The target was a response regulator from Cyanophyceae, possibly a single domain of it.

Target sequence: MAVRSSLSGLRVLLVDDDVDSGEFLTLGLELYRIEVHFVRSAREALEAFVRLRPDILISDIAMPGEDGYSLIRKITQLEASQTRTTPAIAVTALPDDRWKALSMGYDAFLRKPIDLKVLIDTIAELAVHSRLSA

Starting minibinder sequence: GPSLERLSIDTDGVDEALGDEMADALTDIAKAILARYQDGPPQAAAAVDPDGEEITVLYRIDDPALRPDIDQLIRDAVAALRQ

The two are predicted to dock like this:
Amino acid sequence: MAVRSSLSGLRVLLVDDDVDSGEFLTLGLELYRIEVHFVRSAREALEAFVRLRPDILISDIAMPGEDGYSLIRKITQLEASQTRTTPAIAVTALPDDRWKALSMGYDAFLRKPIDLKVLIDTIAELAVHSRLSA
Amino acid sequence: GPSLERLSIDTDGVDEALGDEMADALTDIAKAILARYQDGPPQAAAAVDPDGEEITVLYRIDDPALRPDIDQLIRDAVAALRQ
């Protein structure tokens, strides 16, 4: 309960080209009063990242056009001169992407289909570590 | 077509820790119900509202006509969990 209350007002940028998946996760995260900005492409995600400065990024890896690996590389480049980095969670249907996602800059990896409880616990863990390092 | 449904359950009569345990159980129960009625990975989640007054059960169904049956099965599960 206390961990869930501490997530209220946290700002999440959610990136997934599948509208139905994005809608479910958006409403699921909003049960915890997390503020969600949902976009459907890496290009939109980069634009929103600069504008919104989210507390956490959640991104699908396998997206049409630029994938989640291209996205995290660009975000890492944007943050290279900053004292704070944005925690990032990768999501994918394929288990062999785990090592690549972590090596490319994601802080956590979740396999589809996403379990909301697991996602919330992951967000909470990363949010605590980000606040401690700030 | 597919629809995303919400069912609110009053937490009155249970403490905060038990409410969280009920929400976890309802997530698993809702997924099991969906698996019996439709194909594909079930999409369901339940959580205690930040105020602690309600558990919200969120679930996706392919056929909205199933909602009354699924709502009733979830409410039956709540009654069983409260015993």

All structures and changes in binding described here were computed, not measured.

The first variant was p.Arg6Phe + p.Asp20Asn. Binder Arg6, on strand 1, grazed target Leu27, while binder Asp20, on helix 1, formed a salt bridge with target Arg4. Predicted binding stayed about the same, and the starting sequence remained the working design. Phe6 packed against Leu27, but neutral Asn20 kept no steady contact, so a hydrophobic gain may have offset an electrostatic loss.

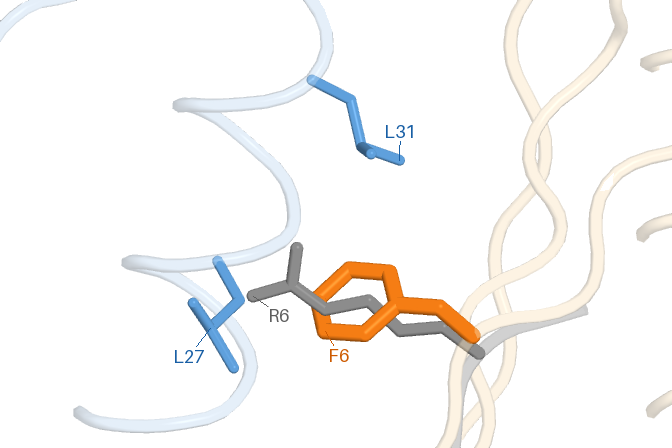
Binder p.Arg6Phe beside target Leu27 and Leu31, with the old side chain gray, the new one orange and target residues blue. In every panel, a dashed line is a polar contact in that particular model; some don't hold up in repeat predictions, and the text doesn't count them.

Next came p.Leu4Trp + p.Glu16Asp. Binder Leu4, on strand 1, lay against target Glu23, Phe24 and Leu27, and Glu16, on helix 1, brushed target Met1. In terms of predicted binding, the variant was superior, and it became the working design. Trp4 packed on Phe24 and Leu27, while Asp16 had no steady partner. Binder Ala45 gained contact with Phe24, Gln43 lost its packing there, and Arg60 lost a hydrogen bond to the backbone of target Asp20. The broad indole ring may have covered the hydrophobic surface better, though its effect was not isolated.

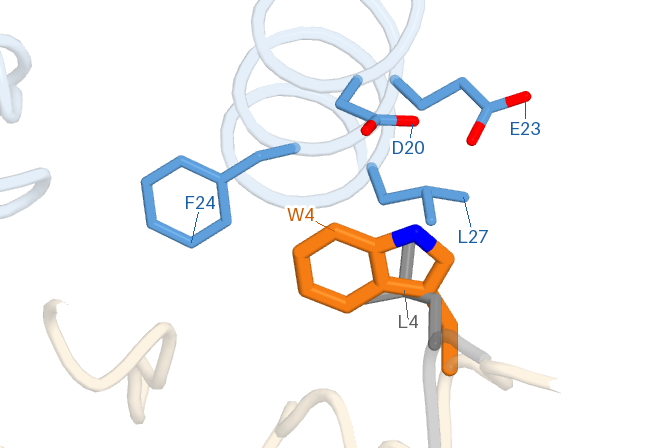
Binder p.Leu4Trp with target Glu23, Phe24 and Leu27.

The variant p.Ala46Tyr + p.Ala47Trp altered strand 2, where binder Ala46 skimmed target Tyr32 and Ala47 nestled against Leu31 and Tyr32. It came out as likely to bind far more loosely than the working design and was dropped. No reliable bound arrangement emerged. Two large rings probably could not fit where methyl groups had been.

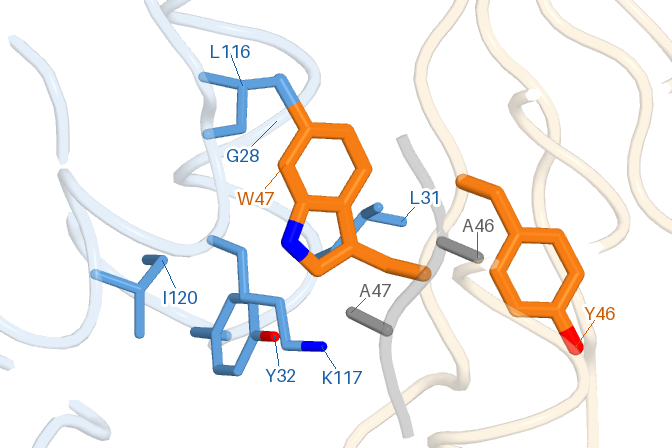
Binder p.Ala46Tyr + p.Ala47Trp near target Leu31, Tyr32 and Leu116.

In p.Asp16Gln + p.Ala45Ile + p.Ala47Pro, binder Asp16 had no stable contact to give up, but Ala45, on strand 2, touched target Phe24 and Leu116, and Ala47 touched Leu31 and Tyr32. Introducing these replacements sharply decreased predicted affinity, so none was kept. The complex could not be modelled with confidence. Isoleucine may have crowded the interface, and proline, lacking a backbone NH, may have disrupted the strand.

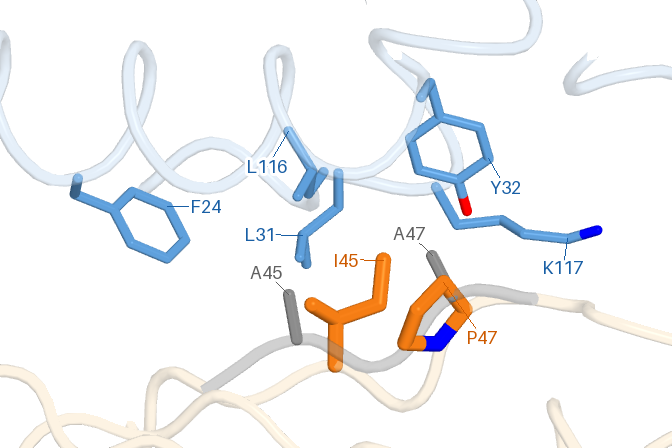
Binder p.Ala45Ile + p.Ala47Pro with target Phe24, Leu31, Tyr32 and Leu116.

With p.Leu58Ile + p.Ala80Arg, the changes fell on binder Leu58, which rested on target Leu27 from strand 3, and Ala80, a helix 2 residue with no steady target contact. In silico, the pair raised affinity, and both were carried forward. Ile58 reached Leu31 as well as Leu27, while Arg80 found no partner. Isoleucine's branched shape, which suits strands, plausibly fitted this patch better.

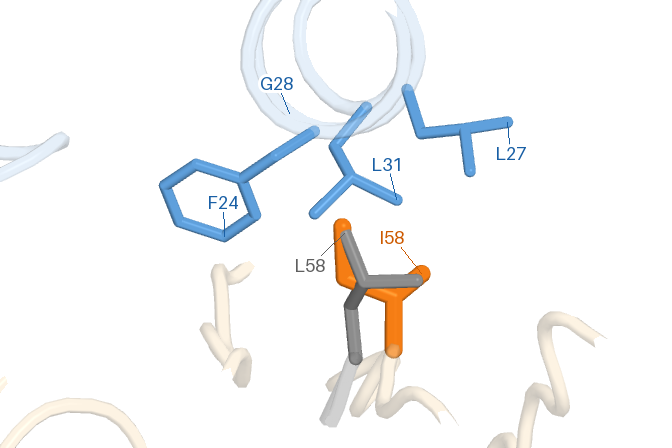
Binder p.Leu58Ile against target Leu27 and Leu31.

The variant p.Trp4Met + p.Asp51Lys + p.Gly52Phe followed. Binder Trp4 now hydrogen-bonded to target Glu23 and packed on Glu23, Phe24 and Leu27. In a binder loop, Asp51 paired with target Arg33 and Gly52 grazed Met1. The computed affinity trailed far behind that of the working design, which was retained. The binder's placement became uncertain. Methionine could not supply the indole's hydrogen bond, and lysine may have repelled Arg33.

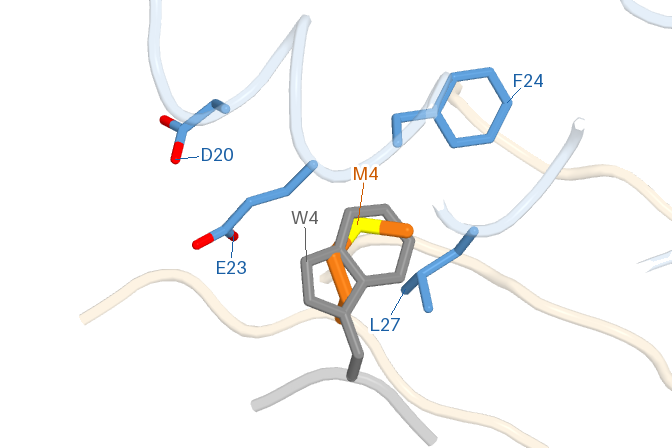
Binder p.Trp4Met with target Glu23, Phe24 and Leu27.

In p.Gly52Thr + p.Ile58Val, binder Gly52 had only its faint contact with target Met1, whereas Ile58 bridged Leu27 and Leu31. Predicted binding went down steeply, and the variant was set aside. Thr52 made no lasting contact, and Val58 held only Leu31. Valine, one carbon shorter, probably left a gap, and the loop may also have needed glycine's flexibility.

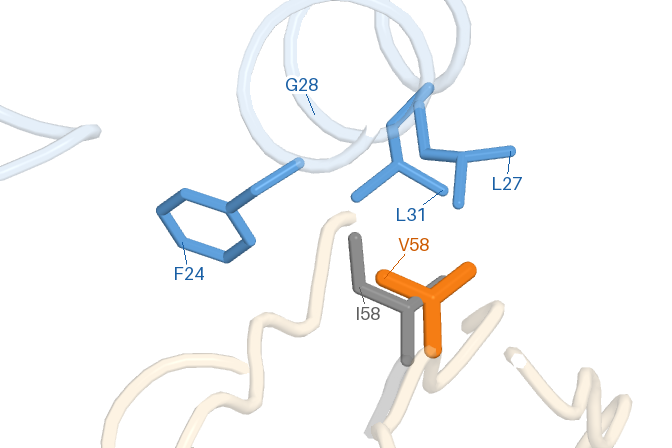
Binder p.Ile58Val near target Leu27 and Leu31.

The pair p.Asp49Ile + p.Ile58Pro replaced binder Asp49, a loop residue salt-bridged to target Arg33, and Ile58, which lay on Leu27 and Leu31. For binding the target, this was predicted to be far inferior to the working design and was discarded. No dependable complex was obtained. Isoleucine removed a complementary charge, and proline may have distorted strand 3.

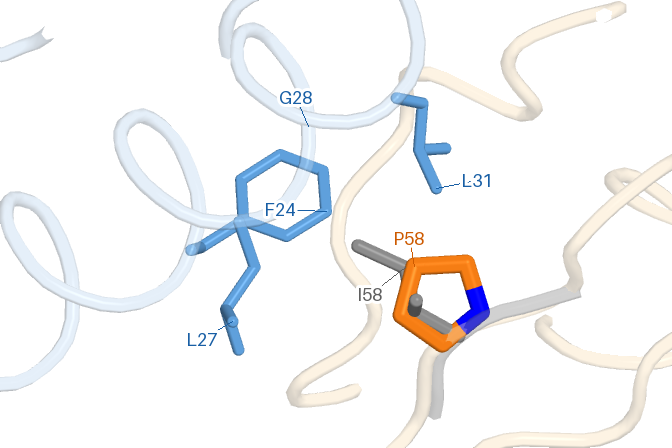
Binder p.Ile58Pro, laid onto the earlier design's pose, near target Leu27 and Leu31.

Then came p.Trp4Arg + p.Val48Trp + p.Thr56Tyr. Binder Trp4 engaged target Glu23, Phe24 and Leu27, Val48 on strand 2 lightly touched Arg4 and Tyr32, and Thr56 on strand 3 leaned on Leu31. The calculations pointed to much looser binding, and the working design stood. The docking was unresolved. Arginine was probably a poor cover for hydrophobic residues, and the added rings may have clashed.

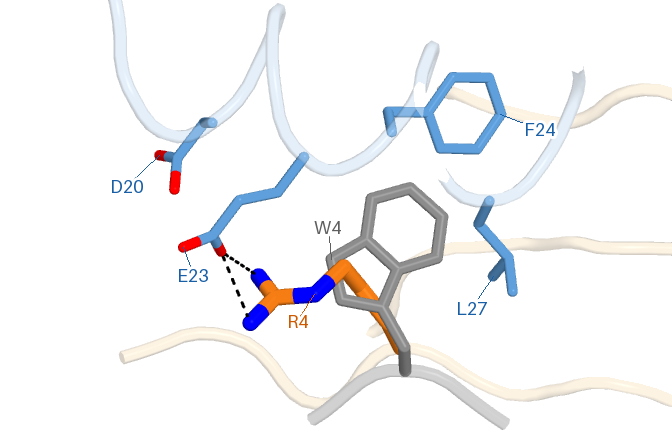
Binder p.Trp4Arg with target Glu23, Phe24 and Leu27.

The variant p.Ala44Arg + p.Ala47Gln returned to strand 2, where binder Ala44 brushed target Phe24 and Ala47 sat against Leu31 and Tyr32. Introducing the pair greatly reduced modelled affinity, and neither replacement was adopted. No trustworthy binding mode was found. Long polar side chains presumably suited this close, nonpolar contact poorly.

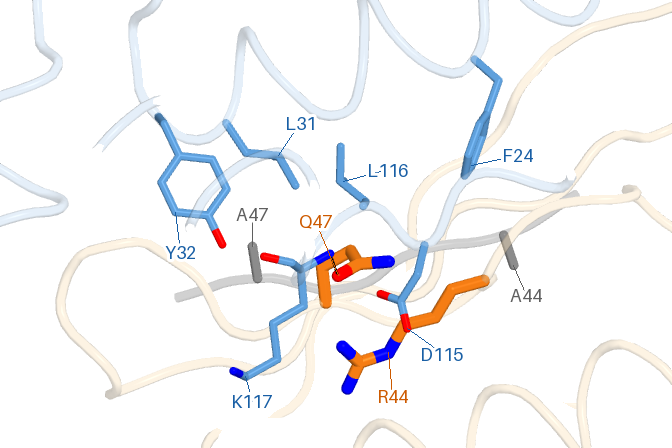
Binder p.Ala44Arg + p.Ala47Gln near target Phe24, Leu31 and Tyr32.

In p.Glu21Ala + p.Gln43Arg, binder Glu21, on helix 1, had no steady partner, and Gln43, on strand 2, only skirted target Asp20, Ser21 and Phe24. Affinity rose in silico, making this the working design. Ala21 stayed out of contact, but Arg43 packed on target Asp20 and Phe24, and binder Arg60 also settled against that aspartate. Arginine's long, positively charged side chain may have suited a spot where an acid adjoined an aromatic ring.

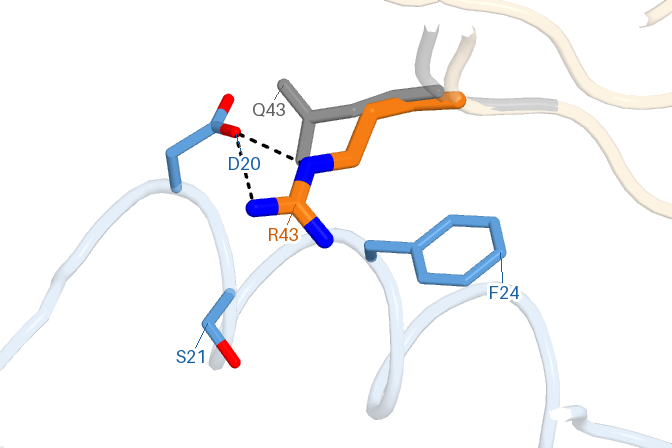
Binder p.Gln43Arg with target Asp20, Ser21 and Phe24.

The pair p.Pro50Ser + p.Ile58Pro changed binder Pro50, a loop residue resting on target Tyr32 and Arg33, and Ile58, which now spanned Phe24, Leu27 and Leu31. Its expected affinity fell well short of the working design's, and it was abandoned. The bound position was ill defined. Proline again may have damaged strand 3, while serine may have loosened the loop.

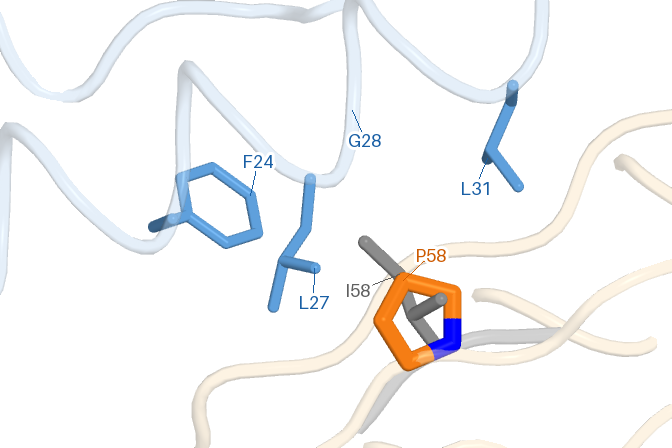
Binder p.Ile58Pro near target Phe24, Leu27 and Leu31.

Two binder acids were replaced in p.Asp24Ile + p.Asp51Leu: Asp24, on helix 1, which grazed target Lys117, and Asp51, which was salt-bridged to Arg33. Computed binding went down, so both aspartates stayed. Ile24 had no steady contact, and Leu51 merely brushed Arg33. Losing negative charge opposite basic residues was the likely cost.

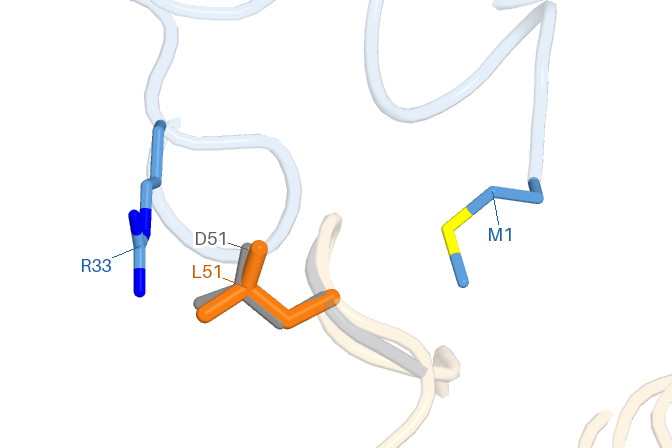
Binder p.Asp51Leu near target Met1 and Arg33.

In p.Asp24Glu + p.Arg43Ala, binder Asp24 was lightly in touch with target Lys117, and Arg43 lay on target Asp20 and Phe24. As a binder, the variant was predicted to be inferior to the working design and was not kept. Neither new residue held a stable contact. Since glutamate preserved the charge at position 24, the loss of arginine's reach and charge seemed the likelier cause.

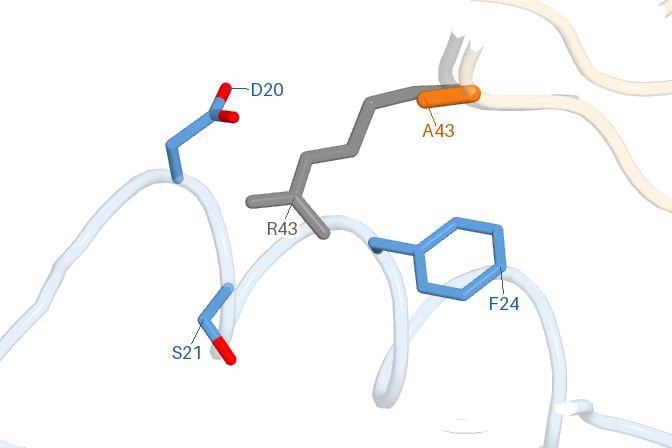
Binder p.Arg43Ala with target Asp20, Ser21 and Phe24.

The variant p.Ala45Asp + p.Ala47Glu replaced the binder alanines facing target Phe24 and Leu116, and Leu31 and Tyr32, respectively. The model indicated far looser binding, and the alanines remained. It gave no convincing complex. Burying carboxylates against nonpolar side chains would probably have stripped them of water without compensation.

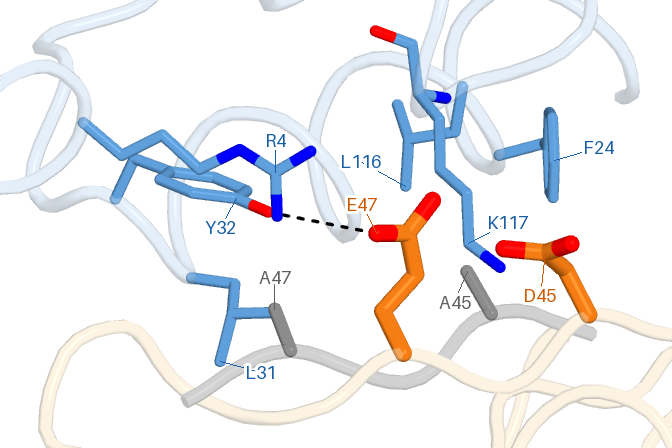
Binder p.Ala45Asp + p.Ala47Glu with target Phe24, Leu31, Tyr32 and Leu116.

Next, p.Leu66Asp + p.Leu73Ala + p.Ile74Leu altered binder helix 2 at residues with no steady hold on the target. Introducing them increased predicted affinity, and all three entered the working design. The new residues made no steady target contacts either, so contacts did not explain the gain. An effect on the binder's own fold was possible.

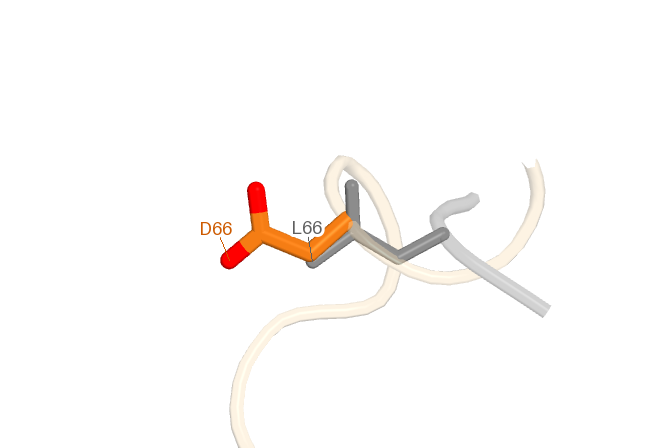
Binder p.Leu66Asp, with no target residue close enough to be drawn.

In p.Asp51Ser + p.Ile58Lys, binder Asp51 had been paired with target Arg33, and Ile58 with Phe24, Leu27 and Leu31. In silico, affinity dropped heavily, and the variant was rejected. The binder could not be placed reliably. Serine gave up the loop residue's charge, and lysine presumably pushed a charge into the hydrophobic patch.

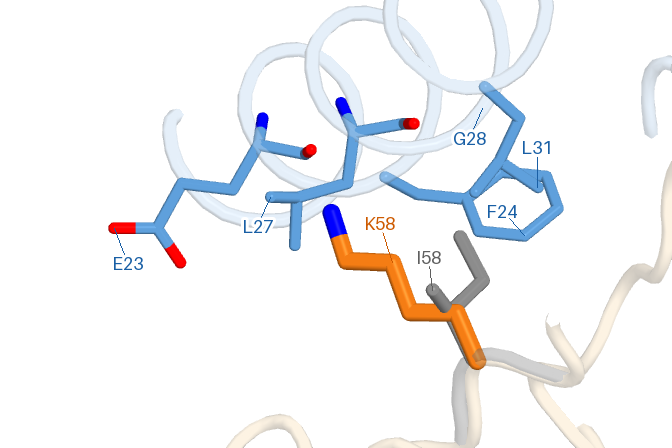
Binder p.Ile58Lys, laid onto the earlier design's pose, near target Phe24, Leu27 and Leu31.

The pair p.Asp16Glu + p.Ile58Val involved binder Asp16, by now packed against and salt-bridged to target Arg4, and Ile58, still on Phe24, Leu27 and Leu31. Its predicted affinity trailed that of the working design, which was unchanged. Glu16 preserved the Arg4 interactions, but Val58 retained only Leu31. As with the earlier valine, reduced hydrophobic reach was the probable explanation.

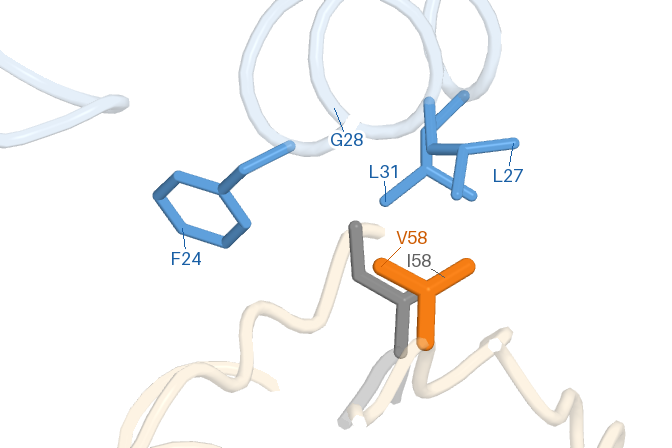
Binder p.Ile58Val with target Phe24, Leu27 and Leu31.

The variant p.Arg43Ser + p.Ala45Val + p.Ala47Tyr lay wholly on strand 2. Binder Arg43 now only skimmed target Asp20, Ser21 and Phe24, while Ala45 met Phe24 and Leu116, and Ala47 met Leu31 and Tyr32. Predicted binding went down markedly, and the replacements were discarded. No credible complex formed in the model, again suggesting little spare room around the alanines.

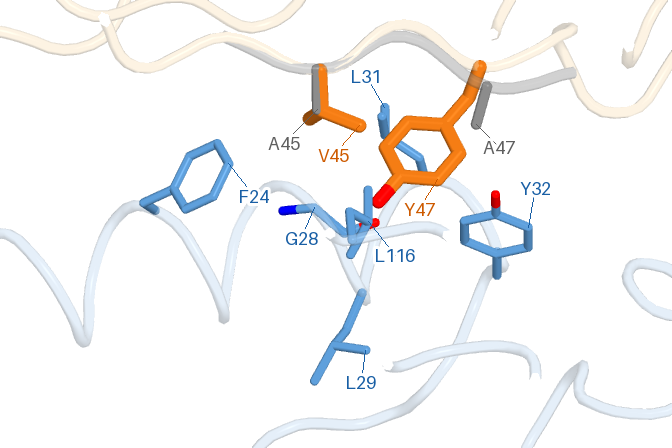
Binder p.Ala45Val + p.Ala47Tyr, laid onto the earlier design's pose, near target Phe24, Leu31, Tyr32 and Leu116.

The best design overall carried p.Leu4Trp + p.Glu16Asp + p.Glu21Ala + p.Gln43Arg + p.Leu58Ile + p.Leu66Asp + p.Leu73Ala + p.Ile74Leu + p.Ala80Arg. It was predicted to bind far better than the start, through a confidently modelled interface.

Final sequence: GPSWERLSIDTDGVDDALGDAMADALTDIAKAILARYQDGPPRAAAAVDPDGEEITVIYRIDDPADRPDIDQALRDAVARLRQ

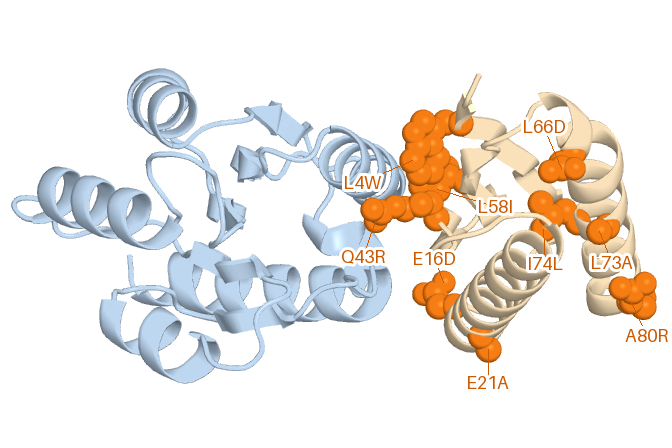
The whole final complex, with the target pale blue, the binder pale orange and side chains differing from the start as orange spheres.

The predictions favored close hydrophobic coverage of target Phe24, Leu27, Leu31, Tyr32 and Leu116. On the binder, that meant a large aromatic at Trp4, which also hydrogen-bonded to target Glu23, a full-length branched side chain at Ile58, and small ones at Ala45 and Ala47, supported by Pro50 and Thr56.

Around this patch, they favored complementary charges: binder Asp16 and Asp20 against target Arg4, Asp24 against Lys117, Asp49 and Asp51 against Arg33, and Arg60 against target Asp20. Arginine also appeared preferable at binder position 43, although its contacts ended up faint.

Because replacements always came in groups, individual effects remained inferences. The predictions nevertheless weighed against bulk or charge at binder positions 45 and 47, proline in the contacting strands, valine or lysine at 58, and removing Trp4 or the acids facing target Arg33.